# Mapping a nanobody paratope on a DUF402 domain-containing protein

The surface considered here is a mixed one. An exposed helix carries both greasy and charged side chains, neighbouring strands offer polar and hydrophobic patches, and a loop presents a proline beside a phenylalanine. It belongs to a DUF402 domain-containing protein from Paenibacillaceae, and the binder that covers it is a nanobody, a single antibody domain that makes contact mainly through three loops, CDR1 to CDR3. Both the structures and the outcomes below are computed, with each variant judged at its modelled interface and none measured in the laboratory. Residues are numbered sequentially along each chain, not by an antibody scheme.

Target sequence: MNNDCEVNVISPILPGVGIGIFTLKNHIKNYYDILKYYTVDKLDPYCEDDRKYAFLRSPFQMVFCIADCVHVVFHTMNGKLIEVTVLNGYKGCFNNRIYVGMPLSKFIELEPEFFCDVAAGIECYKHPQIKGISINHDPYFKIVESISVYVEEMYDENLEQIRKFERGDW

Starting nanobody: EVQLVESGGGLVQPGGSLRLSCTASGMTSSRYDIGWYRQAPGNQRELAATITVTDLTFYADSVKGRFTISRDKNTVYLQMNSLKPEDTAVYYCHLNDLRRPGGGVHYWGQGTQVTVSS

A model of the two together, with the target as the first chain:
């Protein structure tokens, strides 16, 4: 192996916690051995290349595209990991049975308590009790396109809670 | 449908000032970053300034200290002072709706021309 922080693609997807070695709220410095070799482009709202590539999704959110199928996002103000998204090619599951690439109809059948958050303008499914997970679908192909776990504070309805997280107030 | 309506562009002499405005409508939430990109002929579009839902601001090095972004409800303003010929570009209002994990949805205005020349 050419580094100590090899990313596997089979770890369970853990809502509000993380995926594999990527633990939500962990500081970017703890991943230096993986991340130090990435080339960072200036602001690019999209990333379609899953090689060792990084970009600023906004001035405040840096995305690392690790392996073919894992995106990790750090907040630039505090250095903390706020999101892990797994994409096509990832083999790990949420709840032992929900995976990237599965038919959306099968997902709905297996997890009927998830509901679509139409208020976001992008169709994604969230659970009323299981926080910190989003099942993102491809509305054209009707599949689970990606699965994200994330820091709830960044999506809090109360903006003051977001400000506290961004600015390091605990 | 999200719409961005820009105004305030024009012709100005070096050292002059302009104030751009952009009014956003059709959003289903107030959770968005909004700001300004610019594109000079033959160049790639670049971010000039942005302001987040939590009032964090960013300025490109080329405009820092001369441009000020501000937000009043659904309207964002770019106060551009001490304008230089290098600031000549089409300025695009940009909205990034950050309600979904995994990336936002991007909306663009039609652009307003700013020309700085003697």
């Amino acid at each position: 192996m050419n580094n100590d922080c090899e990313v596997n693609v089979i770890s369970p997807i853990l809502p509000g916690v993380g995926i594999g070695i990527f633990t939500l709220k962990n500081h970017i410095k703890n991943y230096y051995d993986i991340l130090k070799y990435y080339t960072v482009d200036k602001l690019d709202p999209y990333c379609e290349d899953d090689r060792k590539y990084a970009f600023l999704r906004s001035p405040f959110q840096m995305v690392f595209c690790i392996a073919d199928c894992v995106h990790v996002v750090f907040h630039t103000m505090n250095g903390k990991l706020i999101e892990v998204t797994v994409l096509n090619g990832y083999k790990g599951c949420f709840n032992n049975r929900i995976y990237v690439g599965m038919p959306l109809s099968k997902f709905i059948e297996l997890e009927p308590e998830f509901f679509c958050d139409v208020a976001a303008g992008i169709e994604c499914y969230k659970h009323p009790q299981i926080k910190g997970i989003s099942i993102n679908h491809d509305p054209y192909f009707k599949i689970v396109e990606s699965i994200s776990v994330y820091v709830e504070e960044m999506y809090d309805e109360n903006l003051e809670q977001i400000r506290k997280f961004e600015r390091g107030d605990w | 449908e999200v719409q961005l309506v820009e105004s305030g562009g024009g012709l100005v002499q070096p050292g002059g000032s302009l104030r751009l405005s952009c009014t956003a409508s059709g959003m289903t939430s107030s959770r968005y970053d909004i700001g300004w990109y610019r594109q000079a002929p033959g160049n790639q579009r670049e971010l000039a300034a942005t302001i987040t839902v939590t009032d964090l601001t960013f300025y490109a090095d080329s405009v820092k200290g001369r441009f000020t972004i501000s937000r009043d409800k659904n309207t964002v303003y770019l106060q551009m002072n001490s304008l230089k010929p290098e600031d000549t570009a089409v300025y695009y209002c940009h909205l990034n709706d950050l309600r979904r994990p995994g990336g936002g949805v991007h909306y663009w205005g039609q652009g307003t021309q700013v020309t700085v020349s003697s």

In the starting model, CDR1 reaches the end of the target helix, where the binder's Arg31 hydrogen-bonds to the backbone of target Asp156 and Glu157. CDR2 lies along the same helix and over the Pro59-Phe60 loop: binder Leu56 packs against target Phe60 and Met77, while Thr54 and Asp55 engage Arg163. CDR3 crosses the strands, with Pro101 against target Ser134, Tyr150 and Tyr155. This design is the first reference. Each variant is built on the current reference and replaces it only if predicted to be better.

## p.Arg31Tyr/p.Thr54Tyr

This variant places a tyrosine in CDR1 and another in CDR2, and its predicted affinity falls sharply. In the reference, Arg31 holds the backbone of target Asp156 and Glu157, while Thr54 packs on Ile162 and Arg163 and hydrogen-bonds to Glu166. The model places neither tyrosine reliably, so the new contacts cannot be read. Two bulky aromatic rings may fit this helix poorly, but the mutations are not separated. The reference stands.

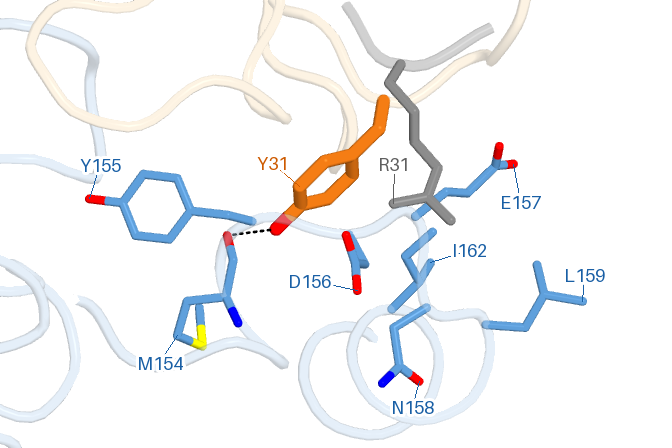
Close-up of p.Arg31Tyr, with the old side chain in gray, the new one in orange and target residues Met154 to Leu159 and Ile162 in blue. These views use one predicted model apiece and draw its polar contacts as dashes; the discussion ignores those that don't recur across predictions.

## p.Ser30Leu/p.Gly103Ser/p.His106Gln

One CDR1 mutation is joined by two in CDR3, and the modelled interaction gets stronger. Leu30 makes no steady contact, like the serine before it, and residue 103 still only grazes target Arg57. The clearest change is at 106: His106 packs on target Pro45, and Gln106 keeps that contact while adding a hydrogen bond to the Pro45 backbone. Glutamine's polar amide plausibly suits this spot, although the gain belongs to the trio. Binder Arg99 also gains packing on Ile122, and the Gly102 backbone a hydrogen bond to Arg57. This variant becomes the reference.

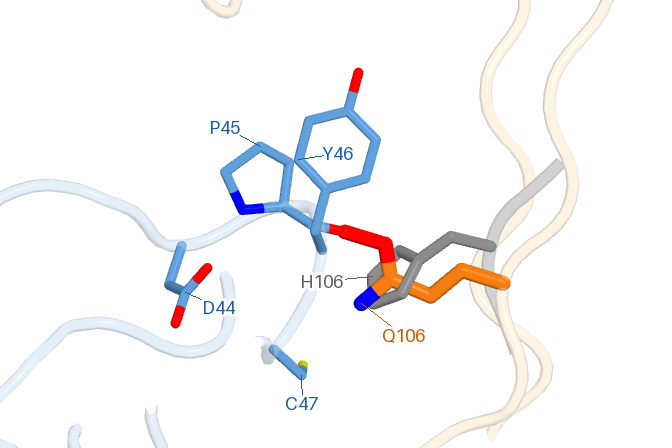
Close-up of p.His106Gln beside target residues Asp44, Pro45, Tyr46 and Cys47.

## p.Arg31Trp/p.Val53Met/p.Arg100Phe

With larger hydrophobic side chains in all three CDRs, the variant is far less likely to bind, by the model. Trp31 trades Arg31's hydrogen bonds to the Tyr155 and Asp156 backbone for one to Met154, and packs broadly on Glu157, Asn158, Leu159 and Ile162. Met53 moves from Leu159 to Ile162. Arg100 had salt bridges with target Glu123 and Glu145; Phe100 packs on Ala119 and Cys124 instead. Losing a positive charge beside two acids may contribute, but no single mutation can be blamed. The reference is unchanged.

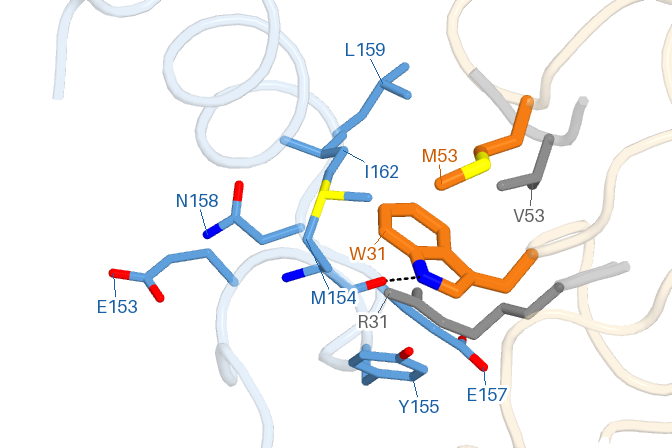
Close-up of p.Arg31Trp and p.Val53Met near target residues Glu153, Met154, Tyr155, Glu157, Asn158, Leu159 and Ile162.

## p.Thr52His

A single mutation in CDR2 puts histidine at position 52, and predicted affinity falls. Thr52 packs on target Phe60. His52 does too, and adds a hydrogen bond to Glu166, so the local contacts look richer rather than poorer. Elsewhere, binder Leu47 loses its packing on Leu43 and Arg100 its salt bridge with Glu123. The ring's bulk may carry a cost that the contacts do not show. The reference keeps Thr52.

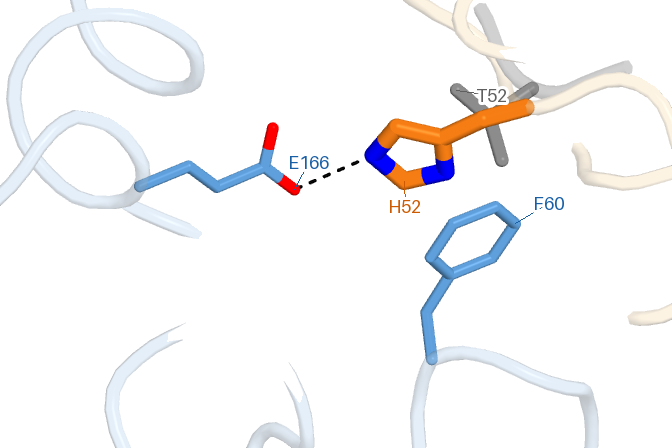
Close-up of p.Thr52His with target residues Phe60 and Glu166.

## p.Thr57Ala/p.Gln106Lys

Here a small CDR2 trim accompanies a new positive charge in CDR3, and the modelled interaction becomes much weaker. Position 57 grazes target Phe60 before and after. Gln106, by contrast, loses both its hydrogen bond to the Pro45 backbone and its packing there; Lys106 has only slight contact with Glu48 and Arg57. Crowding a lysine towards a target arginine is a likely penalty, though nearby Glu48 could offset it. Arg31 also loses its bond to the Asp156 backbone. The variant is not carried forward.

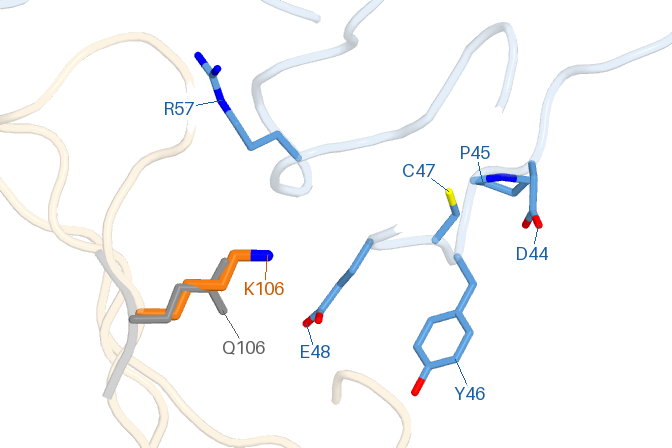
Close-up of p.Gln106Lys among target residues Asp44, Pro45, Tyr46, Cys47, Glu48 and Arg57.

## p.Arg31Leu/p.His94Leu

Leucine replaces a basic residue in CDR1 and a histidine at the base of CDR3, and the variant is less likely to bind, by the model. Arg31 hydrogen-bonds to the backbone of Tyr155 and Asp156; Leu31, which cannot, packs on Tyr155 and Glu157. His94 had only a glancing contact with Pro45, and Leu94 has none that persists. Contacts made by binder Leu47, Arg99 and Gly102 disappear as well. The pair leaves the source of the loss open, and the reference stays in place.

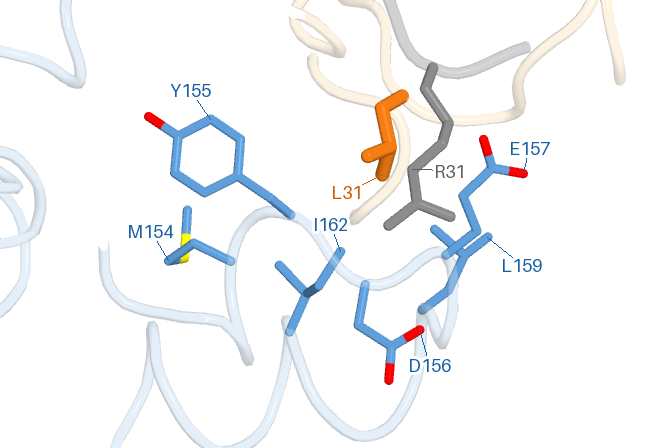
Close-up of p.Arg31Leu with target residues Met154, Tyr155, Asp156, Glu157, Leu159 and Ile162.

## p.Thr52Asn/p.Arg99Gly

Position 52 now receives asparagine, while CDR3 gives up a large side chain at 99, and predicted affinity rises. Asn52 keeps the packing on Phe60 and gains a hydrogen bond to Glu166. Gly99 drops Arg99's bond to the Ala120 backbone and its packing on Ile122. In compensation, binder Thr28 bonds to the Ala120 backbone, Asn96 to that of Arg57, and Asp33 packs on Phe60. Asparagine is polar yet compact, which may suit this site better than histidine, whose similar bond to Glu166 brings no predicted benefit. The two mutations share the credit and enter the reference.

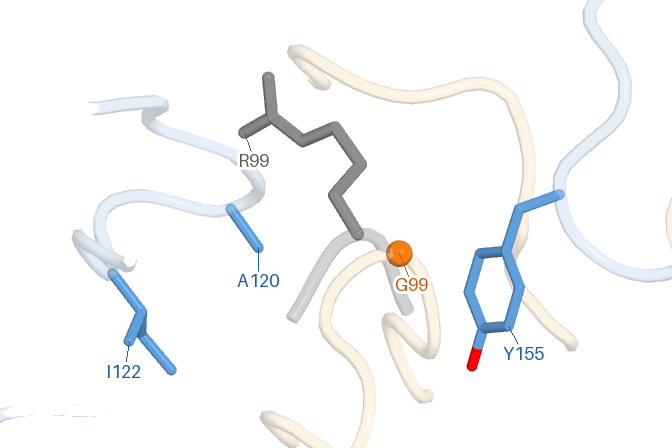
Close-up of p.Arg99Gly near target residues Ala120, Ile122 and Tyr155.

## p.Leu56Glu/p.Pro101Leu

An acid enters CDR2 and a leucine replaces a CDR3 proline; the modelled interaction weakens greatly. Leu56 packs on target Phe60, Met77, Glu166 and Arg167. Glu56 still touches Phe60 and Met77 and forms a salt bridge with Arg167. Leu101 keeps Tyr150 and Tyr155 but exchanges Ser134 for Glu83 and Ser148. A charge set against greasy Phe60 and Met77 probably costs more than the salt bridge returns, though Leu101 may share the blame. The reference retains both original residues.

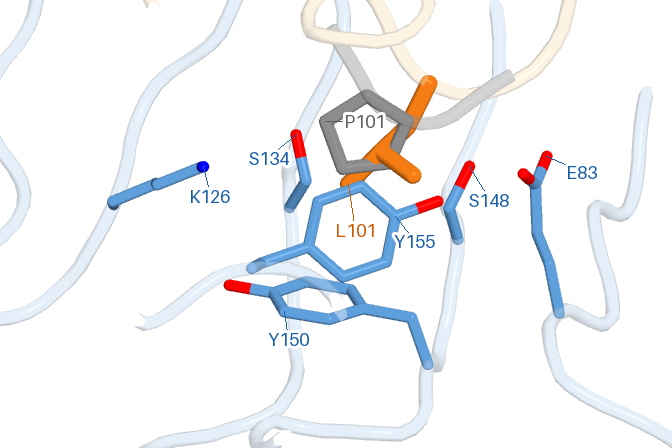
Close-up of p.Pro101Leu with target residues Glu83, Lys126, Ser134, Ser148, Tyr150 and Tyr155.

## p.Arg31Gln/p.Leu56Arg/p.Tyr107Pro

This variant changes CDR1, CDR2 and the end of CDR3, and its predicted affinity drops steeply. Gln31 loses Arg31's backbone hydrogen bonds and its packing on Tyr155, keeping only slight contact with Leu159. Arg56 stays on Phe60 and Met77 and pairs with Glu166 in a salt bridge. Position 107 has no steady contact in either form. As with glutamate, charge at 56 may sit badly against the hydrophobic patch, but the whole binder also shifts on the target, which blurs any assignment. The reference is kept.

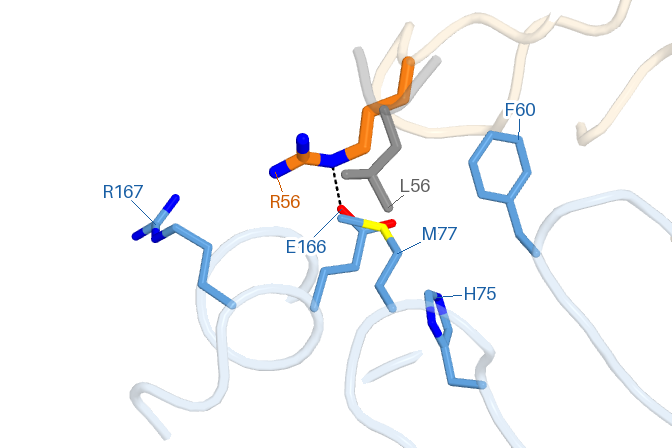
Close-up of p.Leu56Arg with target residues Phe60, His75, Met77, Glu166 and Arg167.

## p.Asn52Tyr/p.Leu98Ile

A ring at CDR2 position 52 is paired with a subtle change of shape in CDR3, and the variant is much less likely to bind, by the model. Tyr52 packs on Phe60 and Glu166 but loses Asn52's hydrogen bond to that glutamate. Leu98 packs on target Arg57, whereas Ile98 moves to Ser58 and Gln61. Bulk at 52 is again a plausible problem, as with histidine, but Ile98 could also contribute. Asn52 and Leu98 remain.

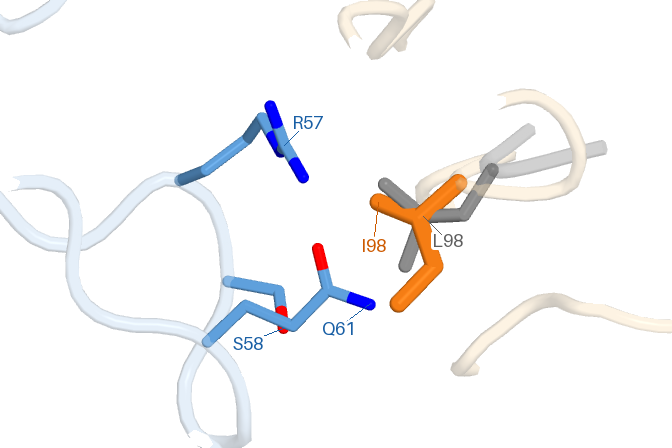
Close-up of p.Leu98Ile with target residues Arg57, Ser58 and Gln61.

## p.Asp55Gly

Removing the acidic side chain at CDR2 position 55 leaves the modelled interaction essentially unchanged. Asp55 formed a salt bridge with target Arg163 in the starting design, but in the current reference it only grazes Arg167, and Gly55 does the same. With so little contact to lose, the charge appears dispensable here. Binder Val105 loses its packing on Ile122, without a clear predicted cost. Asp55 stays in the reference.

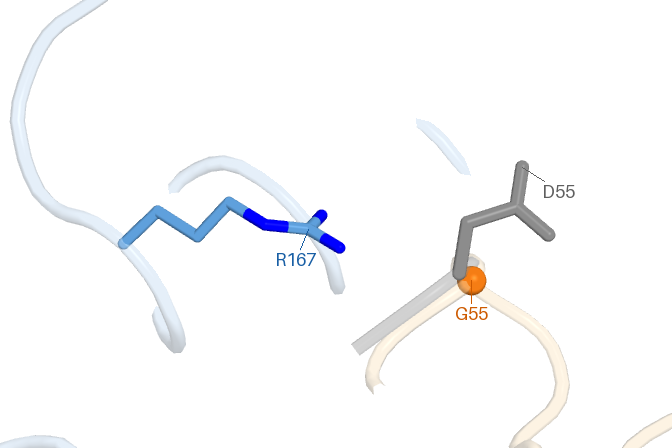
Close-up of p.Asp55Gly beside target residue Arg167.

## p.Arg100Ile

At CDR3 position 100, a long basic side chain gives way to a branched hydrophobic one, and predicted affinity holds level. Arg100 packs on target Ile122 and Cys124; Ile100 keeps both and adds Ala119, while binder Val105 gains contact with Ala120. The patch is largely nonpolar, so isoleucine is a reasonable match, and the arginine's charge seems not to be needed in this context. With no clear gain, the reference keeps Arg100.

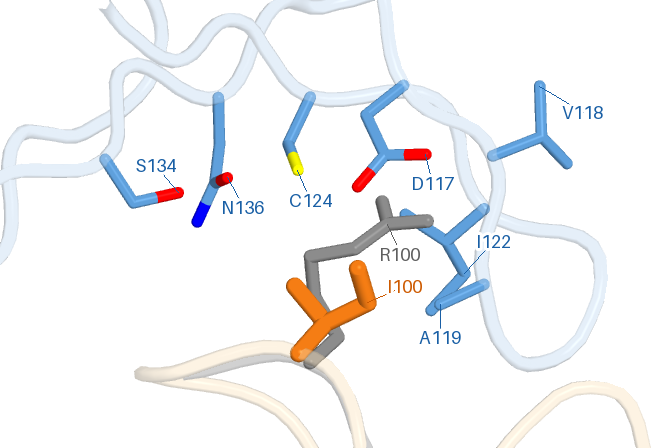
Close-up of p.Arg100Ile with target residues Asp117, Val118, Ala119, Ile122, Cys124, Ser134 and Asn136.

## p.Ser29Thr/p.Leu98Asn/p.Val105Ile

One CDR1 mutation and two in CDR3 make a variant whose modelled interaction is weaker. Ser29 merely brushed Ala119, and Thr29 has no steady contact. Leu98 packs on target Arg57, while Asn98 only skims Ser58, Gln61 and Tyr155. Val105 packs on Ile122, a contact that Ile105 fails to keep. Lost hydrophobic packing at 98 and 105 is a likely cause, but their shares cannot be divided. The reference is not replaced.

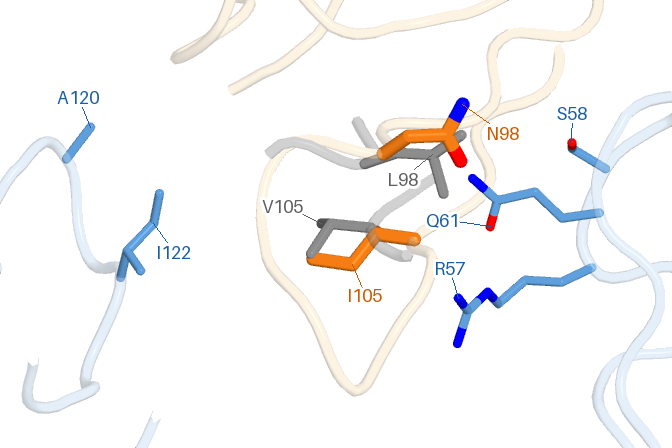
Close-up of p.Leu98Asn and p.Val105Ile with target residues Arg57, Ser58, Gln61, Ala120 and Ile122.

## p.Gly104Ala

A single methyl group is added in CDR3 at position 104, and the variant is more likely to bind, by the model. Gly104 only skirts target Arg57; Ala104 packs against it. The extra nonpolar surface probably fills space beside the arginine without demanding much room. Since this is the only mutation, the predicted gain can be credited to it. Ala104 joins the reference.

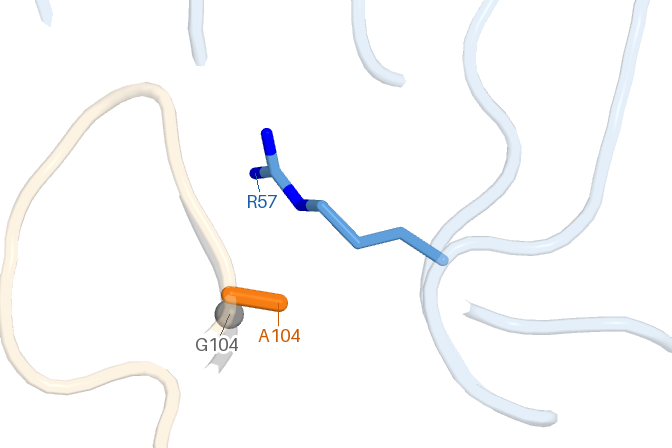
Close-up of p.Gly104Ala beside target residue Arg57.

## p.Gly102Thr

Threonine replaces glycine at CDR3 position 102, and predicted affinity falls. The Gly102 backbone hydrogen-bonds to target Glu83. Thr102 loses that bond and has only slight contact with Arg57, Glu83, Asn136, Ser146 and Ser148. Arg100 regains a salt bridge with Glu123 but gives up its packing on Ile122 and Asn136. A side chain here probably disturbs a close backbone approach. Gly102 is retained.

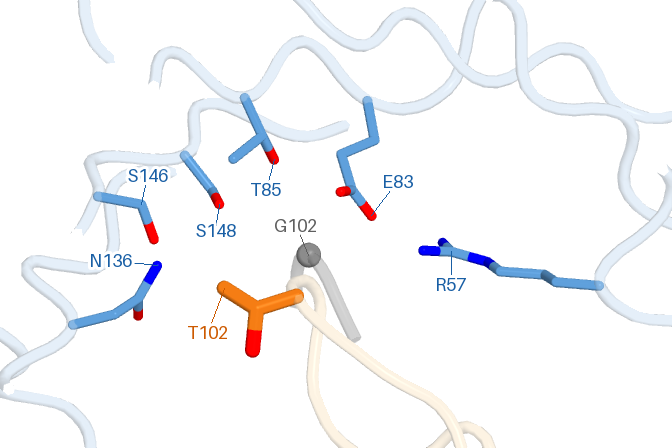
Close-up of p.Gly102Thr with target residues Arg57, Glu83, Thr85, Asn136, Ser146 and Ser148.

## p.Arg31His/p.Asp97Asn

This variant softens one charge in CDR1 and removes another in CDR3, and the modelled interaction stays about the same. Arg31 hydrogen-bonds to the backbone of Met154, Tyr155 and Asp156 and packs on Tyr155. His31 keeps the Tyr155 contacts alone. Asn97 packs on Ala120 just as Asp97 did, which suggests that the negative charge matters little against so small and nonpolar a neighbour. Neither mutation is adopted.

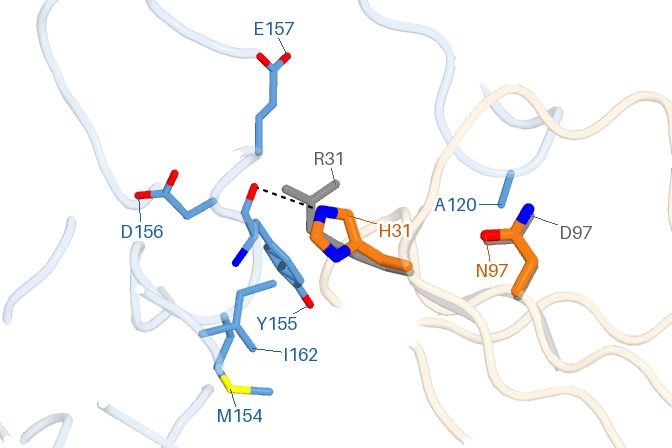
Close-up of p.Arg31His and p.Asp97Asn with target residues Ala120, Met154, Tyr155, Asp156, Glu157 and Ile162.

## p.Arg31Leu

Leucine at CDR1 position 31, now tested alone, yields no clear change in predicted affinity. All of Arg31's backbone hydrogen bonds go, yet Leu31 packs on Tyr155 and Glu157. Neighbouring Leu30 swaps its packing on Leu159 for contact with Glu157, including a hydrogen bond from its own backbone. Hydrophobic packing may offset the lost polar contacts. The reference retains Arg31.

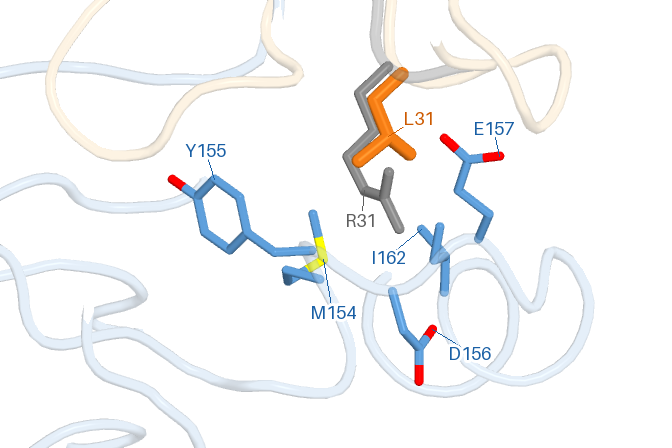
Close-up of p.Arg31Leu with target residues Met154, Tyr155, Asp156, Glu157 and Ile162.

## The best design

The best design is the reference established by p.Gly104Ala. Relative to the start it carries p.Ser30Leu/p.Thr52Asn/p.Arg99Gly/p.Gly103Ser/p.Gly104Ala/p.His106Gln, and its modelled interaction is far stronger.

Final nanobody: EVQLVESGGGLVQPGGSLRLSCTASGMTSLRYDIGWYRQAPGNQRELAATINVTDLTFYADSVKGRFTISRDKNTVYLQMNSLKPEDTAVYYCHLNDLGRPGSAVQYWGQGTQVTVSS

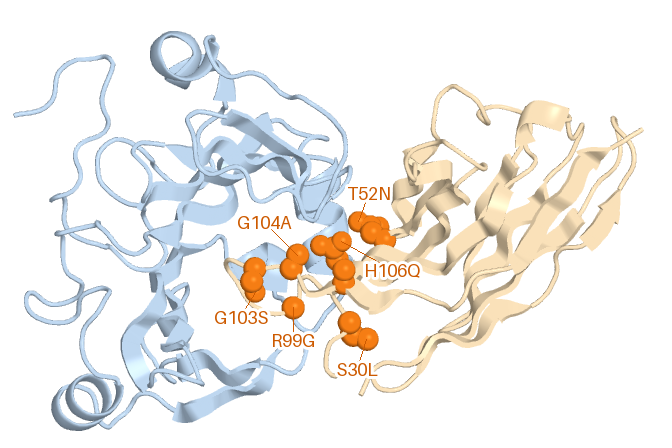
The whole final complex, with the target in pale blue, the binder in pale orange and the side chains that differ from the start as orange spheres.

## What this target wants from a binder

The predictions favor a CDR2 that matches the target's Phe60 patch and the adjoining helix. Position 52 appears to want a compact polar residue: asparagine packs on Phe60 and reaches Glu166, whereas both ring-bearing replacements fare worse. Position 56 is best left as leucine over Phe60 and Met77. Both charged substitutions accompany large predicted losses, though never alone.

In CDR3, small residues matter. Gly102 lets the backbone meet Glu83, and Ala104 adds useful packing on Arg57; these are the best-isolated lessons. Leu98 also packs on Arg57, and its replacements do poorly, always in company. Glutamine at 106 suits Pro45, while lysine there is best avoided, again with the caveat of a partner mutation. Pro101 sits well among Ser134, Tyr150 and Tyr155, but its one replacement came with a charge at 56.

Other positions are more forgiving. Asp55 can become glycine, and Arg100 can become isoleucine, with little predicted effect. Arg31 tolerates leucine, and histidine in a paired variant, so its backbone hydrogen bonds seem helpful but not essential. Tyrosine, tryptophan and glutamine at 31 appear only in much weaker combinations, which leaves their own effects unresolved.